Design review of a minibinder against a bacterial peptide-methionine (S)-S-oxide reductase

The starting design was a 65-residue minibinder that laid its first two helices, and the loop between them, across an aromatic-rich face of a bacterial peptide-methionine (S)-S-oxide reductase. All structures and binding effects described here were predicted by computation, not measured.

Target sequence: MTEMKYIGFGGGCHWCTEAVFQSIKGVDTVYQGWIGSIGDEREWSEAVLVRYNPDRVSLATLIEAHLLTHSSESNHSFRHKYRSAVYTMSTDENEQSSGIIKSLAAKTNTDYICQALPFRKFKSNVNVFLNYYQTRKDAPFCTRYIEPKLRITQQL

Starting design: MKFEFEDLTEEDLELLKDYLENYGDDLDDEDLLEMLNALMNMEEITDEVKAMISKIKSKLKERNQ

In silico complex, binder last:
């Protein structure tokens, strides 16, 4: 019996990040909202919580999709509510995620600001924000901001 | 009551503000009307909320001229 896994991702816009992960085969459910970690990162920050089948998609693929589709190298993290992060469920997963980010940084010669942080809490956005791409595919926002990201994730 | 509206939290208001500021020209009338309805149904209409409502109404008016 394959057990589903959870992982969080933050640092993009809610509509874009939701659509990116909903497009990935092996991702079962995407919860759009806010995640808090520990210590200095305990404040609510933009995030999705992803439920996925690890037999169908790897953590490395999910992290790569995130890094390629948000401003993961920008010091324009002007908004303390848009931390560039992977939110992990255990110490082992944190070490694995940190290693994946470092490996991808070396492979692409990119200085990612994205951090692997411990997950502590999640709250959902109100309905007006949820499932935007699935319900509004023809909207100008989707054409301009979401479709280019989906073309990237289709290649993974 | 026959229908319910969720109250916007402080985080929700900041999110709407960010979307209007950063994506406003790419939010179509349906997007703007959804946001307007959510703002207008808040239990307390603060000065900040009034400013956001006015900005959305102005943008809708400009598009219908």

The binder's first helix ran from target W34 and K123, past H14, W15 and F129, to F141, R144 and Y145. The loop and second helix also touched target W15 and surrounded target R136 with acidic side chains. Each mutant was made from and compared with the best design so far, called the reference. Edited residues are always the binder's.

The first mutant was D12->V + Y19->L + D31->F. D12 had touched target V126 and F129, Y19 had hydrogen-bonded to the backbone of target H14 and W15, and D31 had bonded to target Y132 and R136. It was predicted to bind far worse and could not be placed reliably, perhaps because hydrophobic side chains could not replace those polar links.

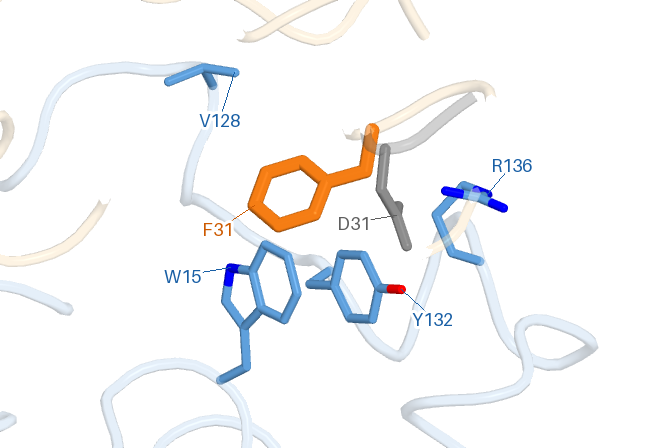
D31->F overlaid on the reference pose, with the old side chain gray, the new one orange and target W15, Y132 and R136 blue. Here and below, any dashes link polar atoms that lie close in one sampled model; the discussion ignores those that don't recur across predictions.

Y19->R + N22->R replaced the tyrosine lying against target W15 and F141 and an asparagine that grazed target Y145. Predicted binding was far worse. With the placement uncertain, the contacts offered no explanation.

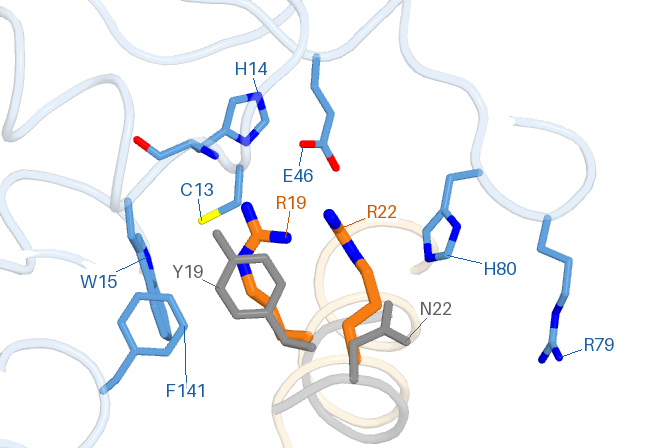
Y19->R + N22->R with target H14, W15, E46 and F141.

Y19->R + E34->I paired the same tyrosine edit with one at a glutamate that skimmed target V128. This mutant was predicted to bind worse, and no dependable structure showed which edit was responsible.

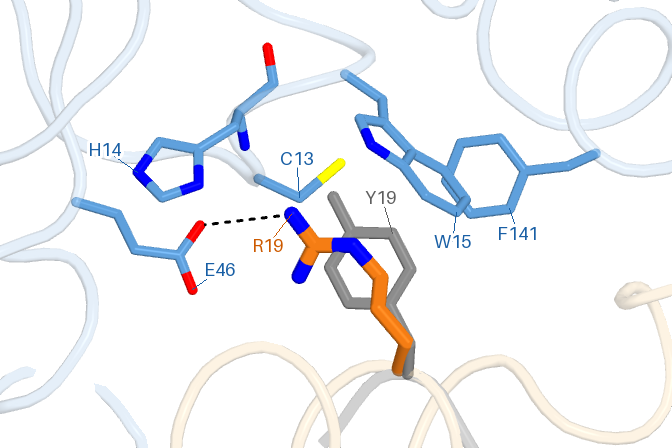
Y19->R with target C13, W15, E46 and F141.

E30->L + D31->M exchanged two acids that had formed salt bridges with target R136. The prediction was for worse binding, with no settled pose. Removing both charges beside the arginine may have been the cost.

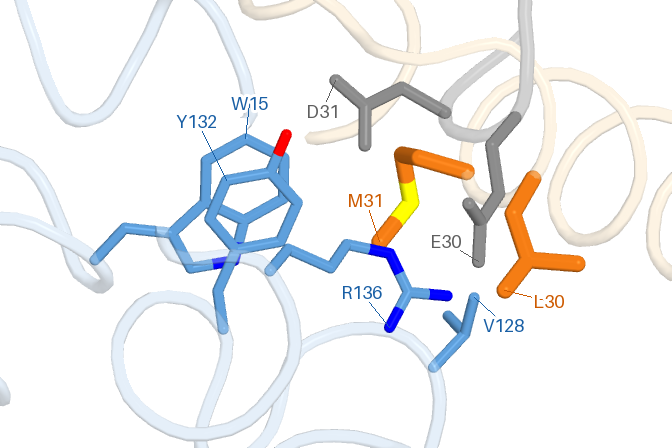
E30->L + D31->M with target W15, Y132 and R136.

E30->L + E34->I made the second helix more hydrophobic where it met target R136 and brushed V128. It was predicted to bind far worse. Its position was unresolved, though the missing E30 salt bridge was a plausible contributor.

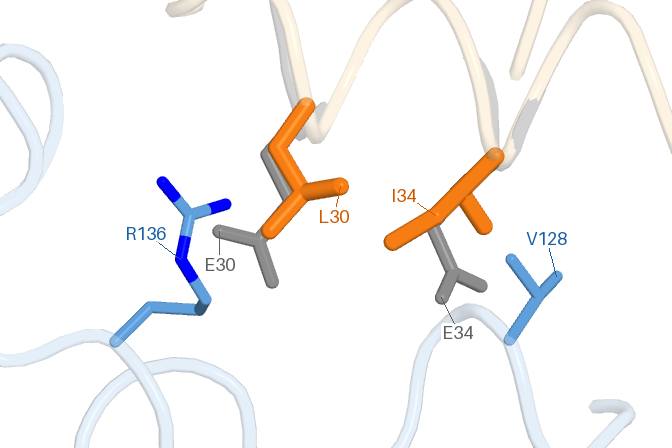
E30->L + E34->I overlaid on the reference pose, with target V128 and R136.

In L16->I + D31->Y, the leucine had rested on target F129 and the aspartate had linked target Y132 and R136. Modelled binding came out far worse, without a trustworthy pose. A rigid ring may have fitted poorly in place of the small acid.

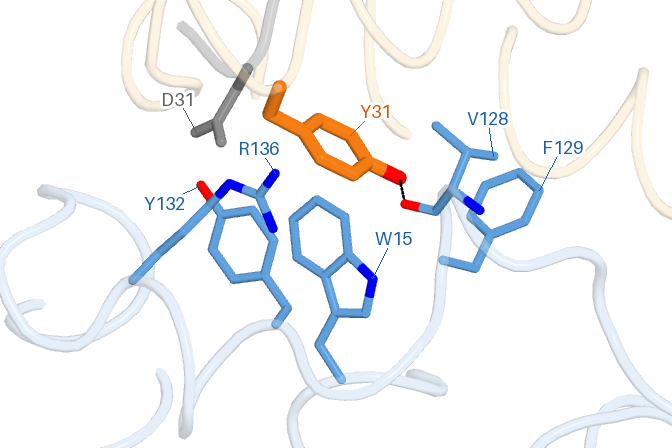
D31->Y with target W15, F129, Y132 and R136.

E6->T + L15->A + Y23->W altered residues touching, respectively, target V126, target H14 and F129, and target F141 and Y145. The mutant was predicted to bind far worse and found no clear seat. Alanine may have left a hollow, or tryptophan may have crowded its neighbours.

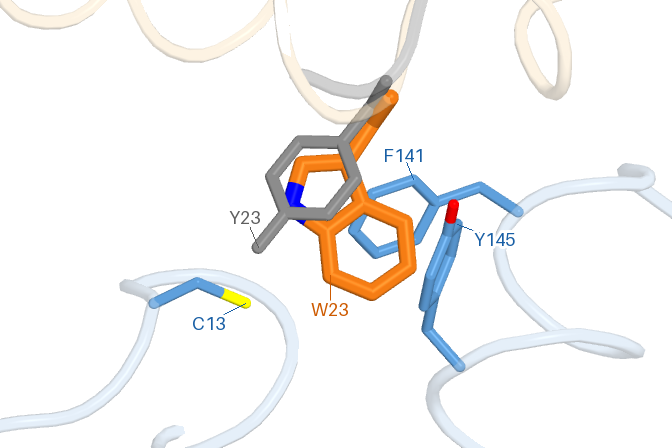
Y23->W overlaid on the reference pose, with target C13, F141 and Y145.

L15->M + L16->I changed two leucines lying on target F129, the first also meeting target H14. It was predicted to bind better and became the reference. Both new residues kept those contacts, M15 also reached target W15, and binder D18 picked up target F78. Flexible methionine probably suited the space among the rings, although neither edit was tested alone.

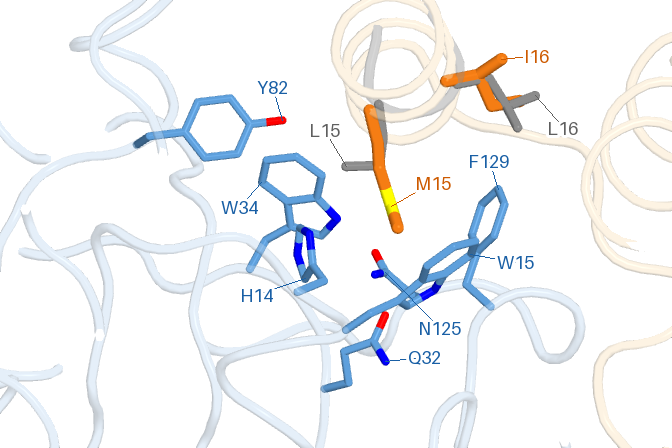
L15->M + L16->I with target H14, W15, W34 and F129.

M15->V + D26->F + A38->F edited that methionine, an aspartate bonded to target F141, R144 and Y145, and an alanine just reaching target V128. Computed binding was far worse, and the pose was doubtful. Valine's shorter reach and the loss of the aspartate's polar bonds were both likely costs.

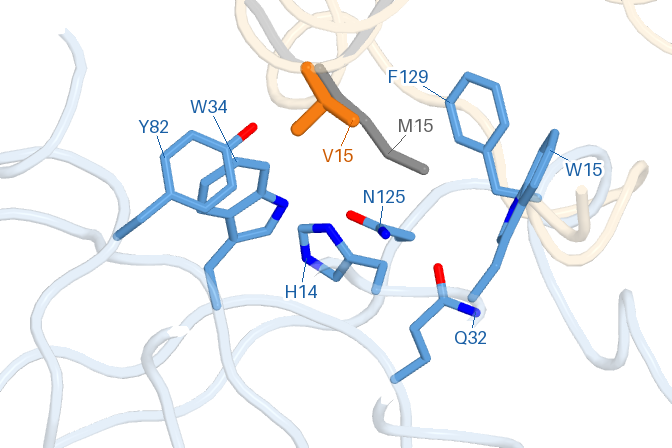
M15->V overlaid on the reference pose, with target H14, W15 and F129.

In K2->L + E6->D + D18->G, K2 had lacked a steady partner, E6 had touched target V126, and D18 had lain against target F78 and Y82. This combination was predicted to bind far worse. No reliable pose emerged, but glycine could have both removed contact and loosened the helix.

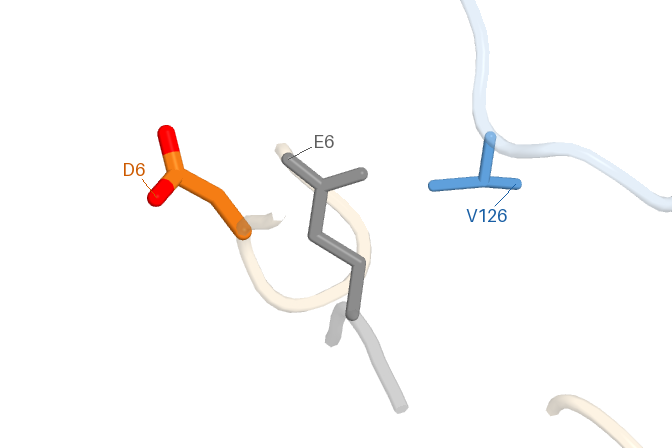
E6->D overlaid on the reference pose, with target V126.

I16->F + Y23->F + E30->L involved the isoleucine on target F129, the tyrosine against target C13, F141 and Y145, and the glutamate paired with target R136. It was predicted to bind worse. F16 added target V128 and F23 kept its neighbours, but L30 touched R136 without a salt bridge. Binder D18 also lost its packing against target Y82, as did binder M35 against target W15, and these losses probably outweighed the gain.

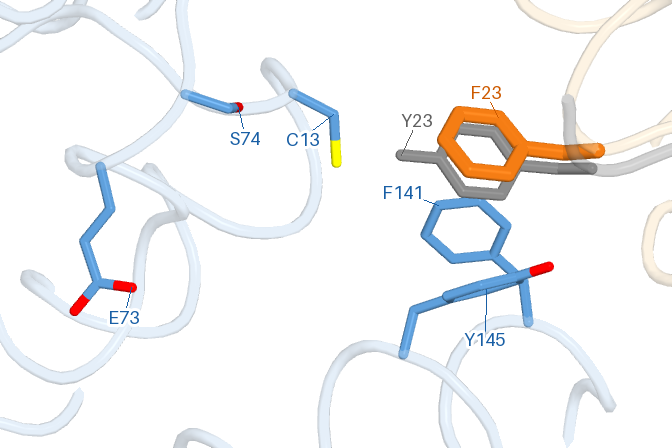
Y23->F with target C13, F141 and Y145.

M15->I + M35->T replaced two methionines that both touched target W15. The result was far worse predicted binding and an uncertain placement. Shorter, branched side chains may have been unable to cover the tryptophan.

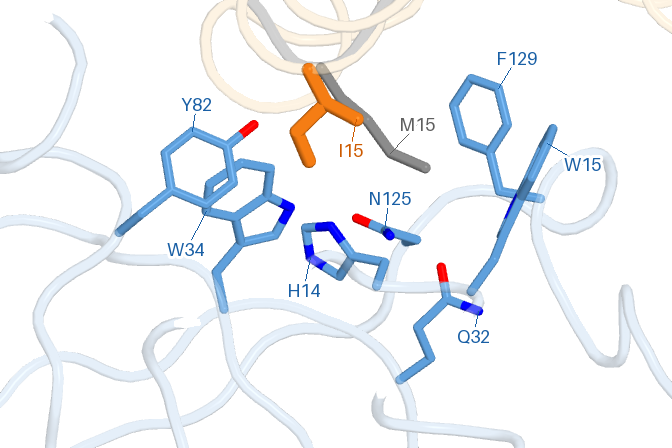
M15->I overlaid on the reference pose, with target H14, W15 and F129.

M15->L + Y19->W + D31->G changed two residues beside target H14 and W15, plus the acid linking target Y132 and R136. It was predicted to bind far worse, with no credible pose. Tryptophan's bulk or a glycine in the second helix could have been responsible.

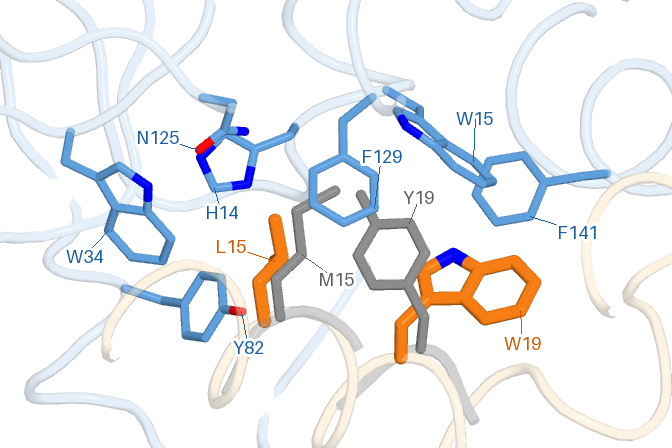
M15->L + Y19->W overlaid on the reference pose, with target H14, W15, F129 and F141.

K2->E + Y23->N reversed a charge with no lasting target contact and replaced the ring against target C13, F141 and Y145. Binding was expected to be far worse. The pose was unresolved, but asparagine probably filled that aromatic patch poorly.

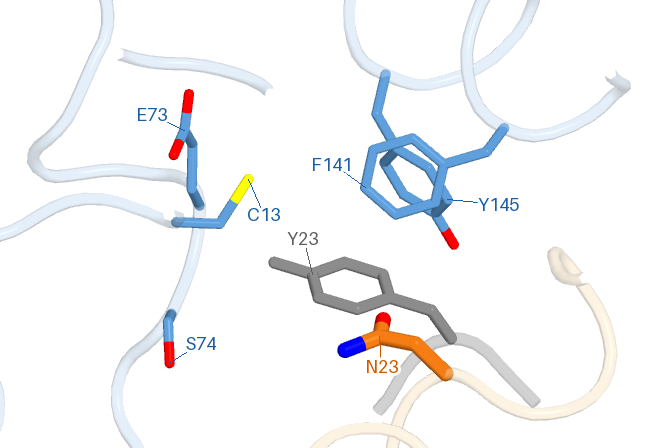
Y23->N overlaid on the reference pose, with target C13, F141 and Y145.

In E4->N + T9->S + Y19->R, E4 had made no stable contact, T9 had grazed target K123, and Y19 had bonded to the backbone of target H14 and W15. The mutant was predicted to bind better, and all three edits entered the reference. R19 lay against target C13 and W15, formed a salt bridge with target E46 and hydrogen-bonded to target Y82, while N4 and S9 only brushed the surface. Binder M15 lost target W15, and binder D18 left target F78 and sat near the like charge of E46. The salt bridge plausibly helped, but two earlier mutants with Y19->R had lost, so any benefit apparently depended on the surrounding sequence.

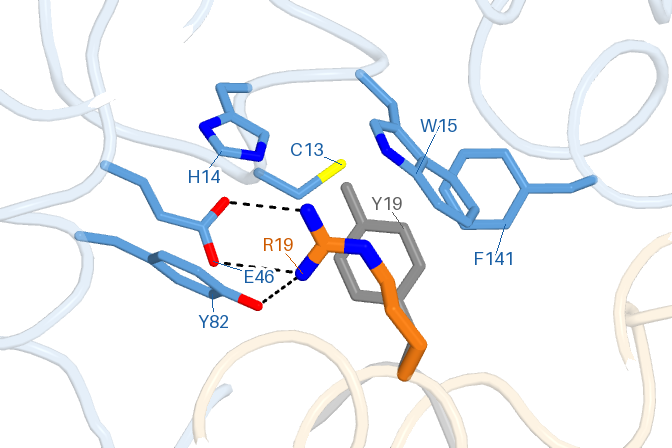
Y19->R with target C13, W15, E46 and Y82.

E6->A + E30->W replaced one glutamate skimming target V126 and N127 and another paired with target R136. Predicted binding was far worse, and the binder could not be placed with confidence. As with E30->L, losing the salt bridge may have mattered.

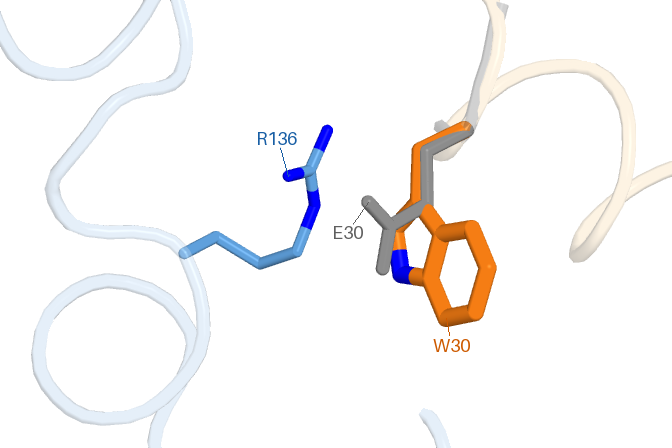
E30->W overlaid on the reference pose, with target R136.

D18->N + M35->Q edited the aspartate bonded to target Y82 near E46, and the methionine on target W15 and F129. It was predicted to bind far worse. Although the pose was unclear, a polar amide against those rings may have cost more than any relief of charge repulsion gained.

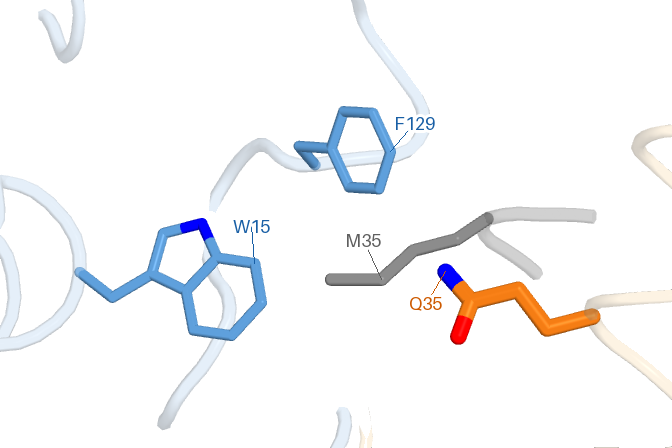
M35->Q overlaid on the reference pose, with target W15 and F129.

In N22->R + D31->M, the asparagine had only grazed target F78, while the aspartate had bonded to target Y132 and R136. This pair was predicted to bind better and was carried forward. R22 lay along target F78 and Y82 and hydrogen-bonded to the latter, and M31 nestled among target W15, F129, Y132 and R136. Binder D18 no longer crowded target E46. Both edits had appeared in losing mutants, so context seemed to matter. Here, unlike in E30->L + D31->M, binder E30 remained to pair with R136.

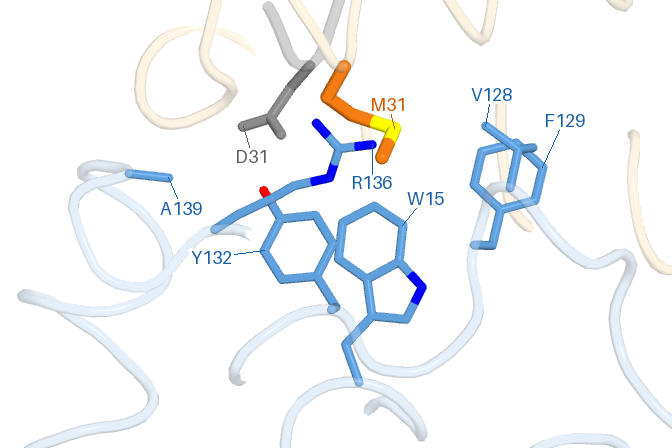
D31->M with target W15, F129, Y132 and R136.

L27->F + M31->D enlarged the loop leucine on target W15 and returned the methionine among target W15, F129 and Y132 to aspartate. It was predicted to bind far worse. F27 added target F141 and D31 regained its polar bonds, but the methionine's contacts with W15 and F129 vanished. Binder R22 also lost target F78, and binder D26 lost packing against target P140 and F141. This suggested that hydrophobic cover at position 31 was valuable, though F27 may have shared the blame.

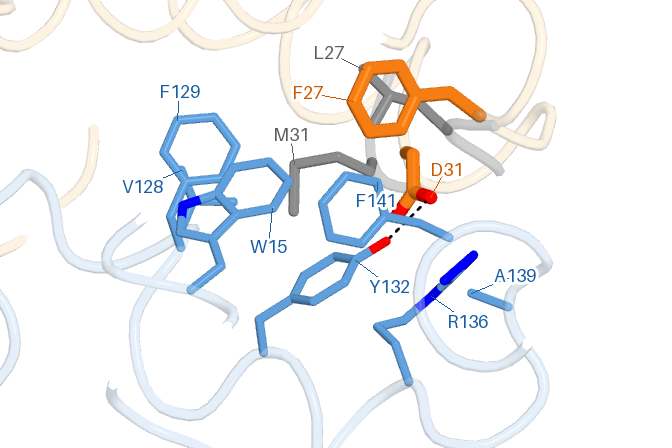
L27->F + M31->D with target W15, Y132, R136 and F141.

The best design overall carried E4->N + T9->S + L15->M + L16->I + Y19->R + N22->R + D31->M. It was predicted to bind far better than the start, with a confidently modelled interface.

Final design: MKFNFEDLSEEDLEMIKDRLERYGDDLDDEMLLEMLNALMNMEEITDEVKAMISKIKSKLKERNQ

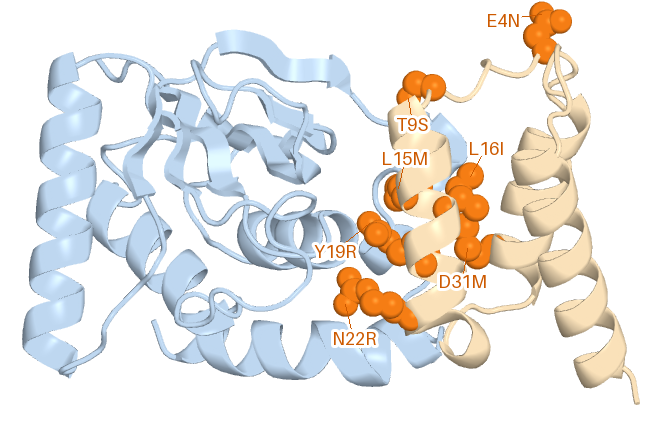
The final complex, with the target pale blue, the binder pale orange and side chains that differ from the start as orange spheres.

Against this target, the predictions favored a hydrophobic centre over target W15 and F129, supplied by binder M15, I16, L27, M31 and M35, with flexible methionine well suited to the rings. Beside it they favored, in this sequence context, arginines at binder positions 19 and 22 reaching target E46, F78 and Y82, and an aromatic residue at 23 against target F141 and Y145. Acids held the rim: binder E11 with target K123, D18 with target Y82, D26 with target R144, and D28 and E30 with target R136.

The predictions disfavored mutants with short side chains at binder position 15, polar ones at 35, rings at 31, glycine in the interface helices, or no acid at 26 or 30. Every mutant combined edits, so these preferences remained inferences, and an edit that lost in one combination sometimes belonged to a winner in another.